The target was the acyl carrier protein from Streptomyces.

Target sequence: MFDEMRSQMSQTPGTENGADRIPELWAEVLGAGSDPNLGFLENGGDSFRALTLSTRIHEETGVEIDFLDILESENVHALRDLLRSAADSS

Starting nanobody sequence, numbered sequentially rather than by an antibody scheme: DVQLVESGGGLVQPGGSLRLSCAASGFTFSRADLGWFRQAPGKEREFIGAISARGGRTFYAVSEKGRFTISRDNSKNTLYLQMNSLRPEDTAVYYCAALSRDSSIGKYIYYWGQGTLVTVSS

A model of the two together, with the target as the first chain:
Amino acid sequence: MFDEMRSQMSQTPGTENGADRIPELWAEVLGAGSDPNLGFLENGGDSFRALTLSTRIHEETGVEIDFLDILESENVHALRDLLRSAADSS
Amino acid sequence: DVQLVESGGGLVQPGGSLRLSCAASGFTFSRADLGWFRQAPGKEREFIGAISARGGRTFYAVSEKGRFTISRDNSKNTLYLQMNSLRPEDTAVYYCAALSRDSSIGKYIYYWGQGTLVTVSS
Repeated sequence: MFDEMRSQMSQTPGTENGADRIPELWAEVLGAGSDPNLGFLENGGDSFRALTLSTRIHEETGVEIDFLDILESENVHALRDLLRSAADSS
Repeated sequence: DVQLVESGGGLVQPGGSLRLSCAASGFTFSRADLGWFRQAPGKEREFIGAISARGGRTFYAVSEKGRFTISRDNSKNTLYLQMNSLRPEDTAVYYCAALSRDSSIGKYIYYWGQGTLVTVSS
């Protein structure tokens, strides 16, 4: 009972404000075969793809993320965290 | 039927300047992020910089900051690269590029021009 009744506590912050869009946008820019546990560069990213991802994130969420920070992202989850942090700072 | 056509390349002396143009068609230019790359013989293609559609923000590779300027003219569907203080190591084929979503595969792919040769030599 406790385990099933606690399922509501597993909510994901930022779902409605765009953080859950990050994995889809990442895959659109890098390709569906990209590995979400590898970095942006390790998945074949480059500065132009990072700029495009930055643009798409801003279109979806209103949040500006420096494309250089996208280039340095260690995985898709780090990028989601970066979005959450940037959104909180604004 | 995306087309990108570079022009303005040629032979220039060290310290000289060139302005490259990239005429674009086959997509909504004003909504596209656009960039410049170059490839010297025997080397990998190198990012120079890009300009965003929204707000016209420019981004440059650190090594090229201050010598090169990217601009766009949406009324002419043209991207520009102004190169100043040219050096022999700037000798390369210069490409403009667009990164656009291919609807048939649902992901962003590069569209490239054929390139224009810049030779910096005394």

All structures and changes in binding were computed, and none was measured.

The interaction made by the L99→Q mutant was predicted to be weaker than that of the starting design. In the binder's CDR3, L99 had packed against target F48, R49 and T52. Glutamine is of similar size but ends in a polar amide, which probably made it a poorer partner for the ring of target F48. The mutant could not be placed reliably, and the starting design remained the current lead.

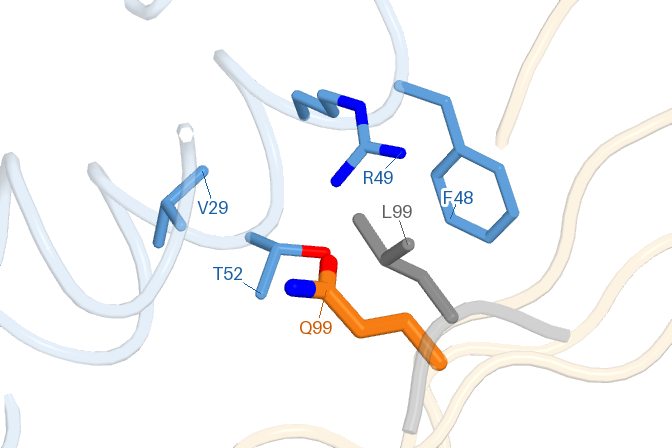
L99→Q is overlaid on the starting pose, with the old side chain in gray, the new one in orange and target V29, F48, R49 and T52 in blue. Dashes in these pictures mark polar contacts in a single prediction; the discussion ignores those that don't recur across predictions.

Introduced together, A97→V + L99→H lowered the predicted affinity. Binder A97, at the base of CDR3, had only grazed target F48, whereas L99 had rested against it. Valine added bulk at the first position, and histidine put a polar ring in place of a nonpolar chain at the second. The model gave no dependable pose, and either edit could have caused the loss.

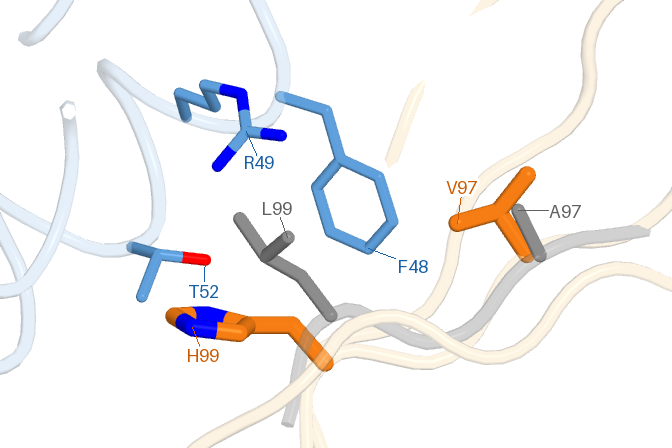
A97→V + L99→H is overlaid on the earlier pose beside target F48, R49 and T52.

With Y110→T, the binder was predicted to hold the target less firmly than the current lead. This CDR3 tyrosine had formed a hydrogen bond to target D46 and lain against D46, F48 and R49. Threonine retains a hydroxyl but is much shorter and has no ring, so it probably could not span the same surface, although its placement was uncertain.

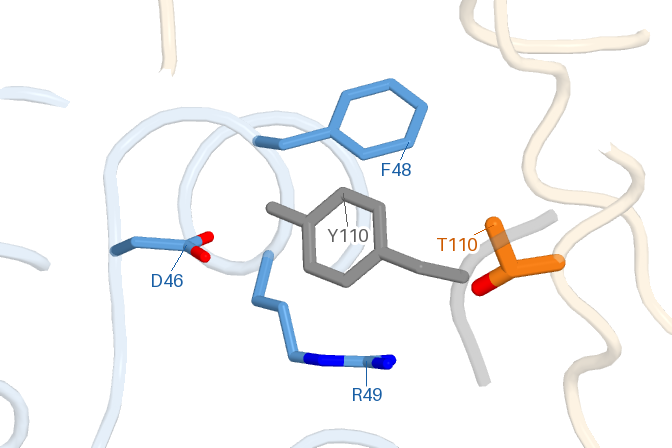
Y110→T is shown with target D46, F48 and R49.

For L99→M, computed binding worsened. Methionine preserved the hydrophobic character of the leucine that had met target F48, R49 and T52, but exchanged a compact branched chain for a longer, more flexible one. No reliable pose emerged. The result suggested that the site was sensitive to shape as well as polarity.

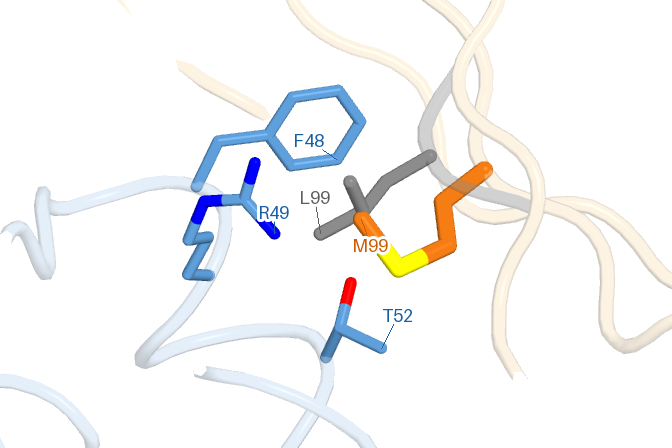
L99→M is superimposed on the earlier pose near target F48, R49 and T52.

The L99→D mutant was predicted to bind less tightly than the current lead. An aspartate could in principle pair with target R49, but no trustworthy structure supported such a pairing. The edit removed the nonpolar surface that leucine had offered to target F48 and T52, and a charge in its place would probably have been costly to shield from water.

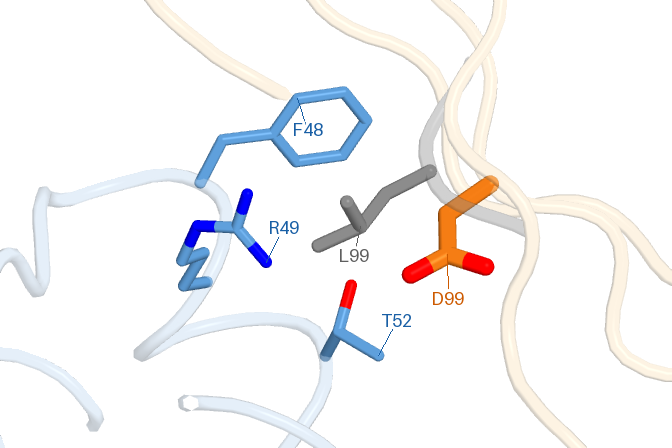
L99→D is laid onto the earlier pose with target F48, R49 and T52.

Once R101→Y + Y110→D was in the sequence, predicted affinity was about unchanged. In CDR3, binder Y101 packed against target E28, where arginine had made a salt bridge. Binder D110 formed a salt bridge with target R49, replacing the tyrosine's hydrogen bond to target D46 and its packing on D46, F48 and R49. Binder D33 also lost its packing with target F48. Gains and losses may have cancelled, and neither edit was carried forward from this mutant.

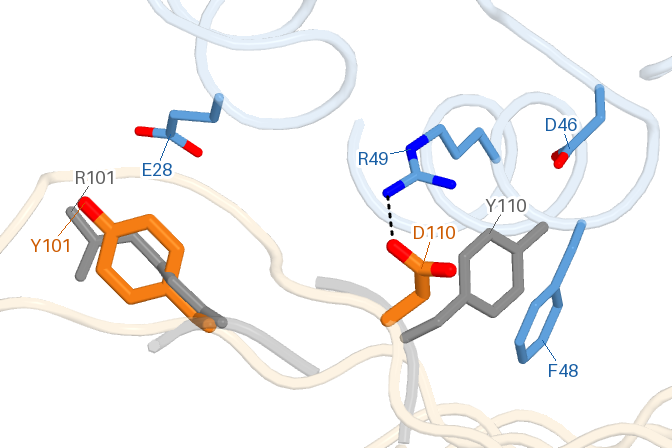
R101→Y + Y110→D is shown with target E28, D46, F48 and R49.

The modelled interaction of the L99→K + K107→I mutant lost strength against the current lead. Lysine brought a charge to the position that had packed against target F48, R49 and T52, where the arginine might have repelled it. Farther along CDR3, isoleucine replaced a lysine that had rested on G31 in a target loop. The pose was unresolved and the edits were not separated, though the loss agreed with the other replacements of binder L99.

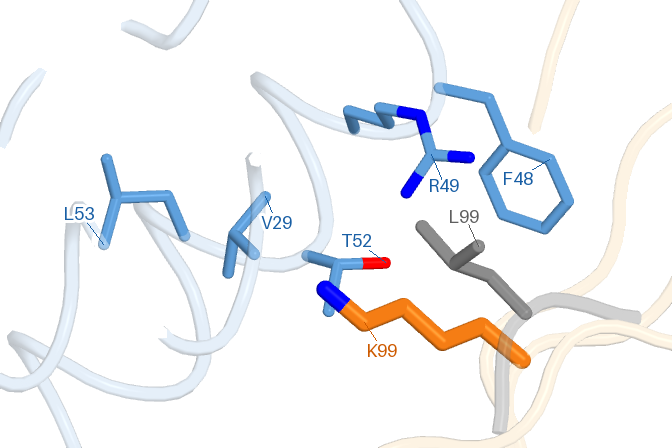
L99→K is overlaid on the earlier pose among target V29, F48, R49, T52 and L53.

Introducing R57→Y improved the predicted affinity, and this mutant became the current lead. In CDR2, binder R57 had formed a salt bridge with target E64. The tyrosine gave up that bridge and made only marginal contact with target L51. These contacts did not explain the gain, but the salt bridge was evidently dispensable in the model.

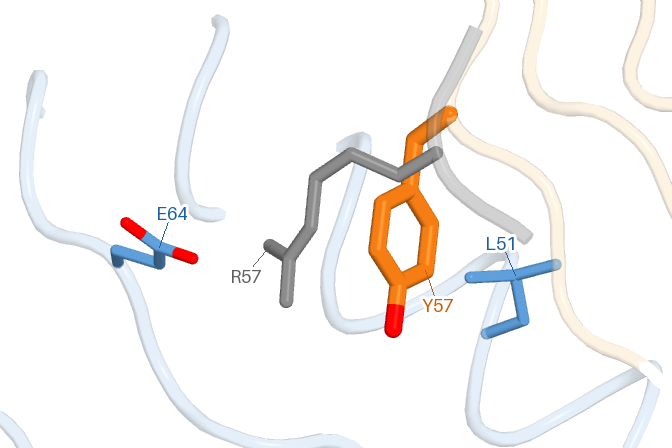
R57→Y is shown with target L51 and E64.

With A98→F + Y110→D, the binder was predicted to hold the target far less firmly than the current lead. Binder A98 in CDR3 had just brushed target F48, while Y110 had packed against that ring and hydrogen-bonded to target D46. A phenylalanine may have been too large for the base of the loop, and aspartate removed the aromatic surface at position 110. No credible pose was available to check either explanation.

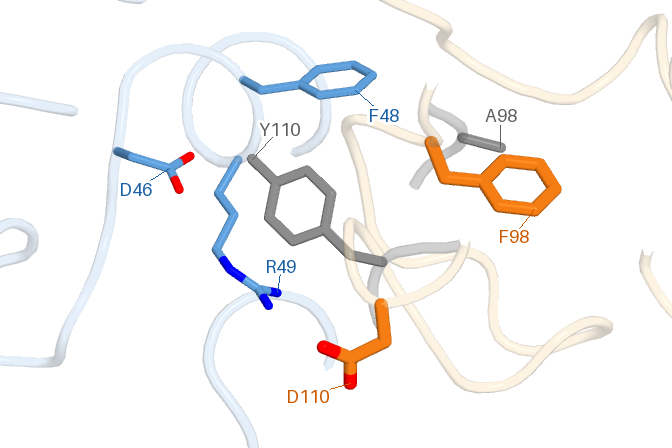
A98→F + Y110→D is superimposed on the earlier pose beside target D46, F48 and R49.

For Y110→D alone, computed binding worsened and the pose was uncertain. Losing the tyrosine's contacts with target D46 and F48 was the likely cause, as with threonine. The drop was smaller than in the preceding mutant, implying that A98→F had added harm there. The neutral result for R101→Y + Y110→D may have reflected compensation by Y101, although that mutant also lacked R57→Y.

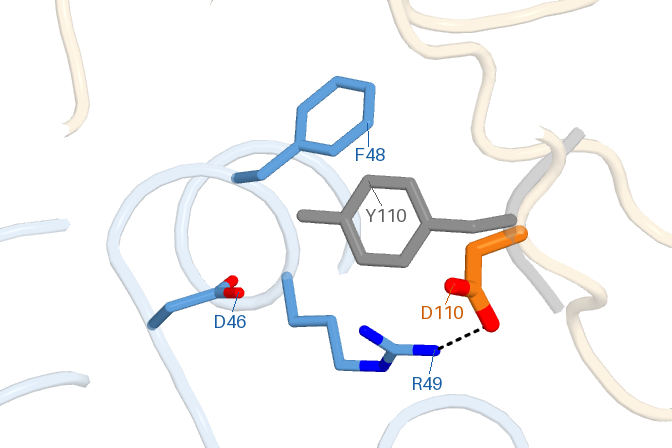
Y110→D is shown with target D46, F48 and R49.

The D33→S mutant was expected to bind less tightly than the current lead. There, D33 in the binder's CDR1 had packed against target F48 and formed a hydrogen bond with target T52. Serine can also form hydrogen bonds, but it is shorter and uncharged and may have been unable to reach both partners. Its own contacts could not be assigned with confidence.

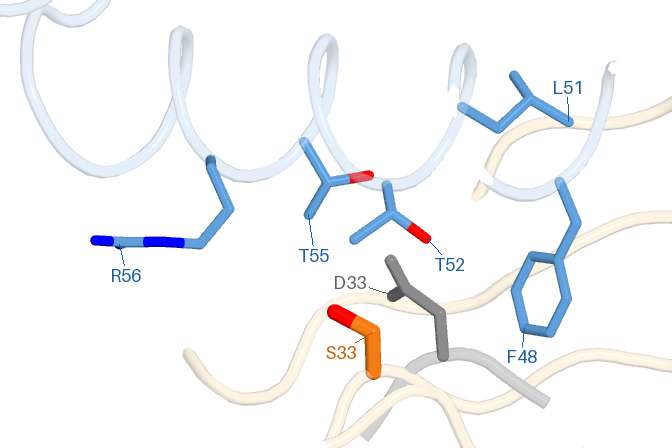
D33→S is shown among target F48, L51, T52, T55 and R56.

Once R101→Y + K107→E was in place, predicted affinity was higher, and both edits joined R57→Y in the current lead. Binder Y101 retained packing against target E28 without the arginine's salt bridge. Binder E107 kept the contact with target G31 and added a hydrogen bond to the backbone of target A32. A carboxylate can accept a hydrogen bond from a backbone amide, which a lysine side chain cannot. This was a plausible source of the gain, but neither edit was tested alone.

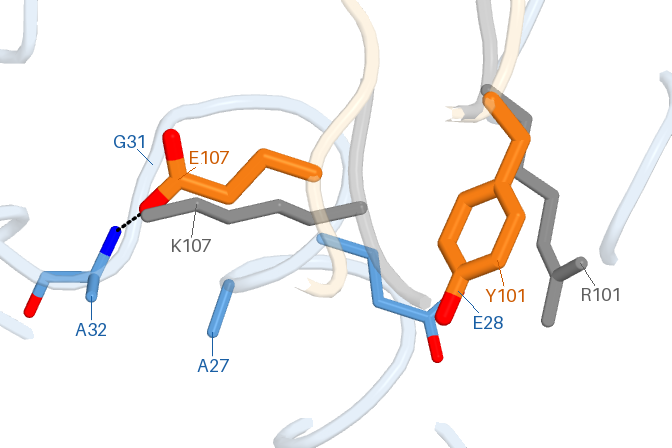
R101→Y + K107→E is shown with target A27, E28, G31 and A32.

The interaction made by the L99→Y + Y108→W mutant was predicted to be far weaker than that of the current lead. Binder Y108 in CDR3 had packed against target E28, V29, T52 and R56. It had also made a backbone-to-backbone hydrogen bond with target E28, a hydrogen bond from its backbone to target R49, and another to target R56. Enlarging both this residue and binder L99, which shared target T52 with it, may have crowded a closely fitted surface. No reliable pose was found, and the loss could not be divided between the edits.

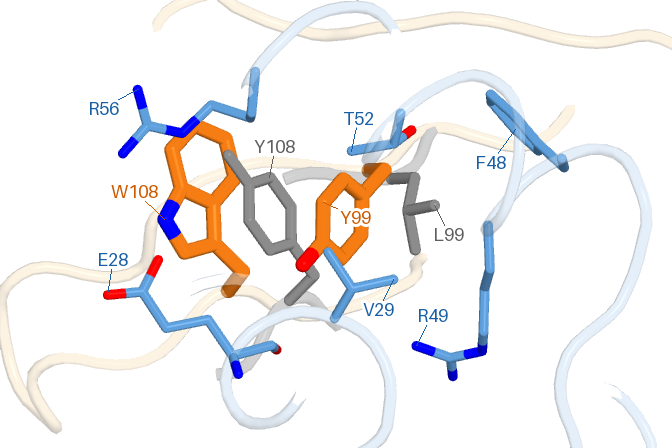
L99→Y + Y108→W is laid onto the earlier pose with target E28, V29, F48, R49, T52 and R56.

Introduced into CDR2, R54→P left the predicted affinity about the same. Binder R54 had lain against target E59, which the proline scarcely reached. That contact therefore appeared to contribute little, and the loop seemed to tolerate proline's constraint on the backbone. The current lead kept its arginine.

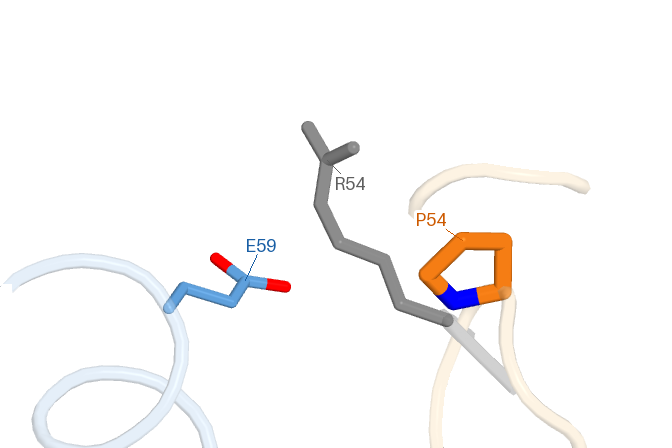
R54→P is shown beside target E59.

With A98→G, the modelled binder held the target less firmly than the current lead. Glycine, like alanine, only skimmed target F48, but binder Y110 lost the packing it had made against target D46. Removing the methyl group may have loosened the base of CDR3. Together with the phenylalanine result, this suggested that position 98 needed a side chain, but a small one.

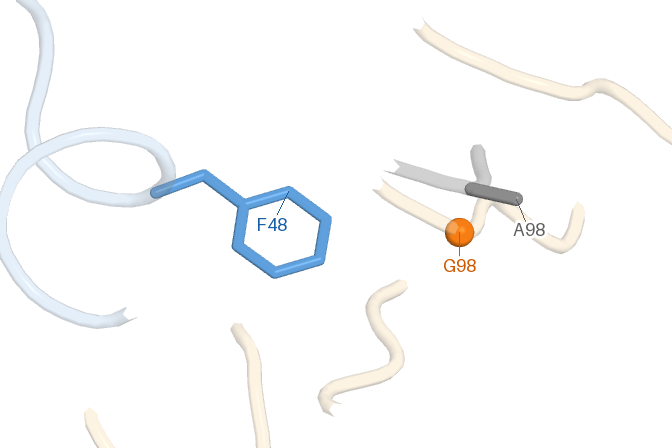
A98→G is shown beside target F48.

For F59→V + A97→L, computed binding was far worse than for the current lead. Binder F59 in CDR2 had covered target L51 and F67, a hydrophobic patch that the smaller valine would probably fill poorly. Leucine at binder position 97 added bulk where alanine had made only slight contact with target F48. The mutant had no dependable pose, and either edit or both could have been responsible.

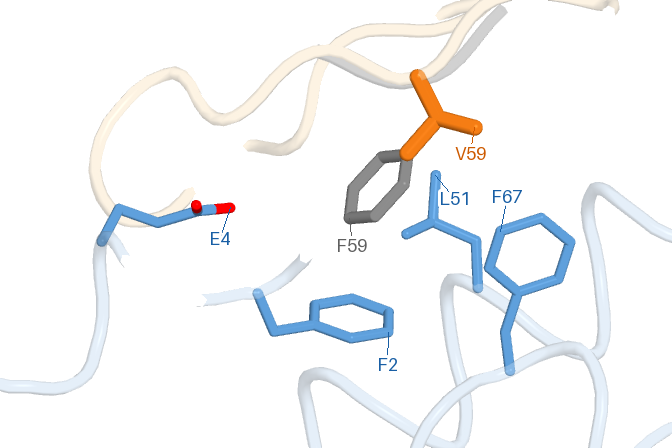
F59→V is overlaid on the earlier pose near target F2, E4, L51 and F67.

The R54→D + Y108→W mutant was predicted to bind far less tightly than the current lead, and its placement was unresolved. Aspartate put a negative charge where binder R54 had met the acidic target E59. Tryptophan removed the hydroxyl of binder Y108 and enlarged a ring that had fitted among target E28, V29, T52 and R56. Both mutants containing Y108→W fared very poorly, which cast suspicion on that edit, but it was never isolated and repulsion from target E59 remained possible.

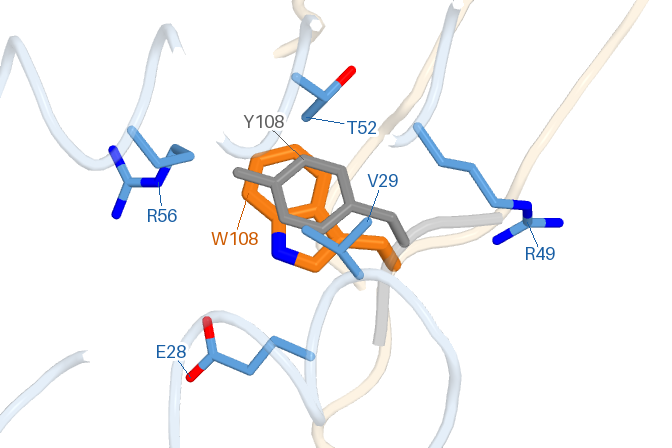
Y108→W is shown among target E28, V29, R49, T52 and R56.

Once S52→M was in the sequence, predicted affinity was far higher than that of the current lead, and the edit was kept. Binder S52 in CDR2 had hardly reached target T55. The methionine packed against L51, T52 and T55 on the target helix, where its long, flexible, nonpolar chain probably filled space that serine had left open beside the leucine and the threonine methyl groups. The hydrogen bond between the backbone of binder Y108 and target R49 was lost, but the added packing apparently outweighed it.

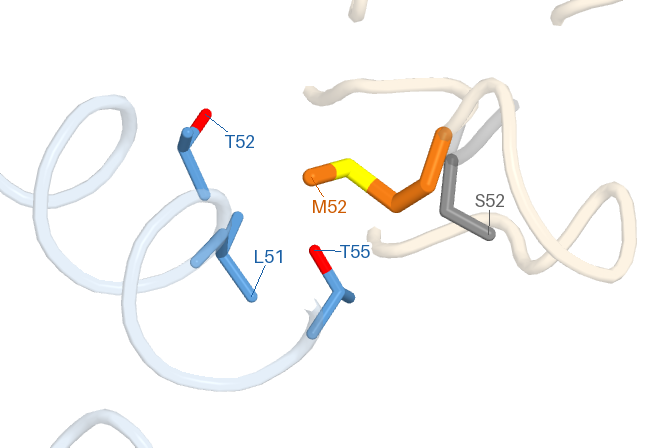
Binder S52→M is shown with target L51, T52 and T55.

The best design overall carried S52→M + R57→Y + R101→Y + K107→E. It was predicted to bind far better than the starting design, and its interface was modelled with confidence.

Final sequence: DVQLVESGGGLVQPGGSLRLSCAASGFTFSRADLGWFRQAPGKEREFIGAIMARGGYTFYAVSEKGRFTISRDNSKNTLYLQMNSLRPEDTAVYYCAALSYDSSIGEYIYYWGQGTLVTVSS

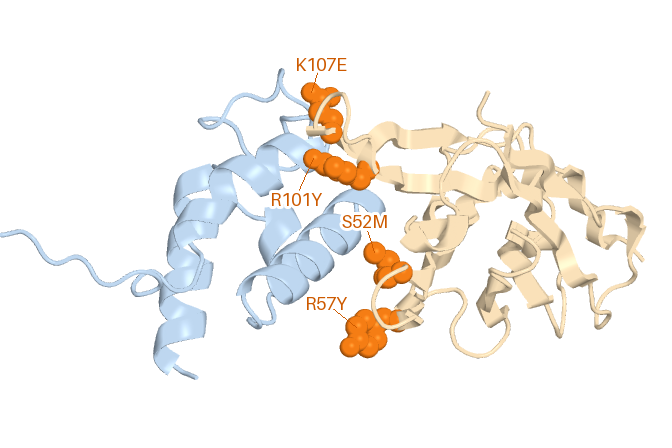
The final complex is shown with the target in pale blue, the binder in pale orange and the side chains that differ from the start as orange spheres.

Taken together, the predictions favored a binder that surrounded target F48 and covered the neighbouring helical surface. In the final model, binder D33, F37, F47, A50, L99 and Y110 all packed against that ring, with D33 also hydrogen-bonded to target T52 and Y110 to target D46. Leucine was preferred at binder position 99, tyrosine at 110 and aspartate over serine at 33. In CDR2, the predictions favored a long hydrophobic side chain at 52 for target L51, T52 and T55, tyrosine over arginine at 57, and probably an aromatic ring at 59 for target L51 and F67. Binder Y108 linked target E28 and V29 with T52 and R56, while binder Y101 and E107, favored as a pair, engaged target E28 and the loop at G31 and A32.

The predictions disfavored polar, charged or differently shaped replacements for binder L99, short side chains at 110, and either glycine or a bulky ring at 98. Tryptophan at 108 and larger residues at 97 also appeared unfavorable, though only in combination with other edits. Salt bridges to target E64 and E28 were given up in mutants that improved, so the models seemed to favor well-fitted packing and hydrogen bonds over those charge pairs.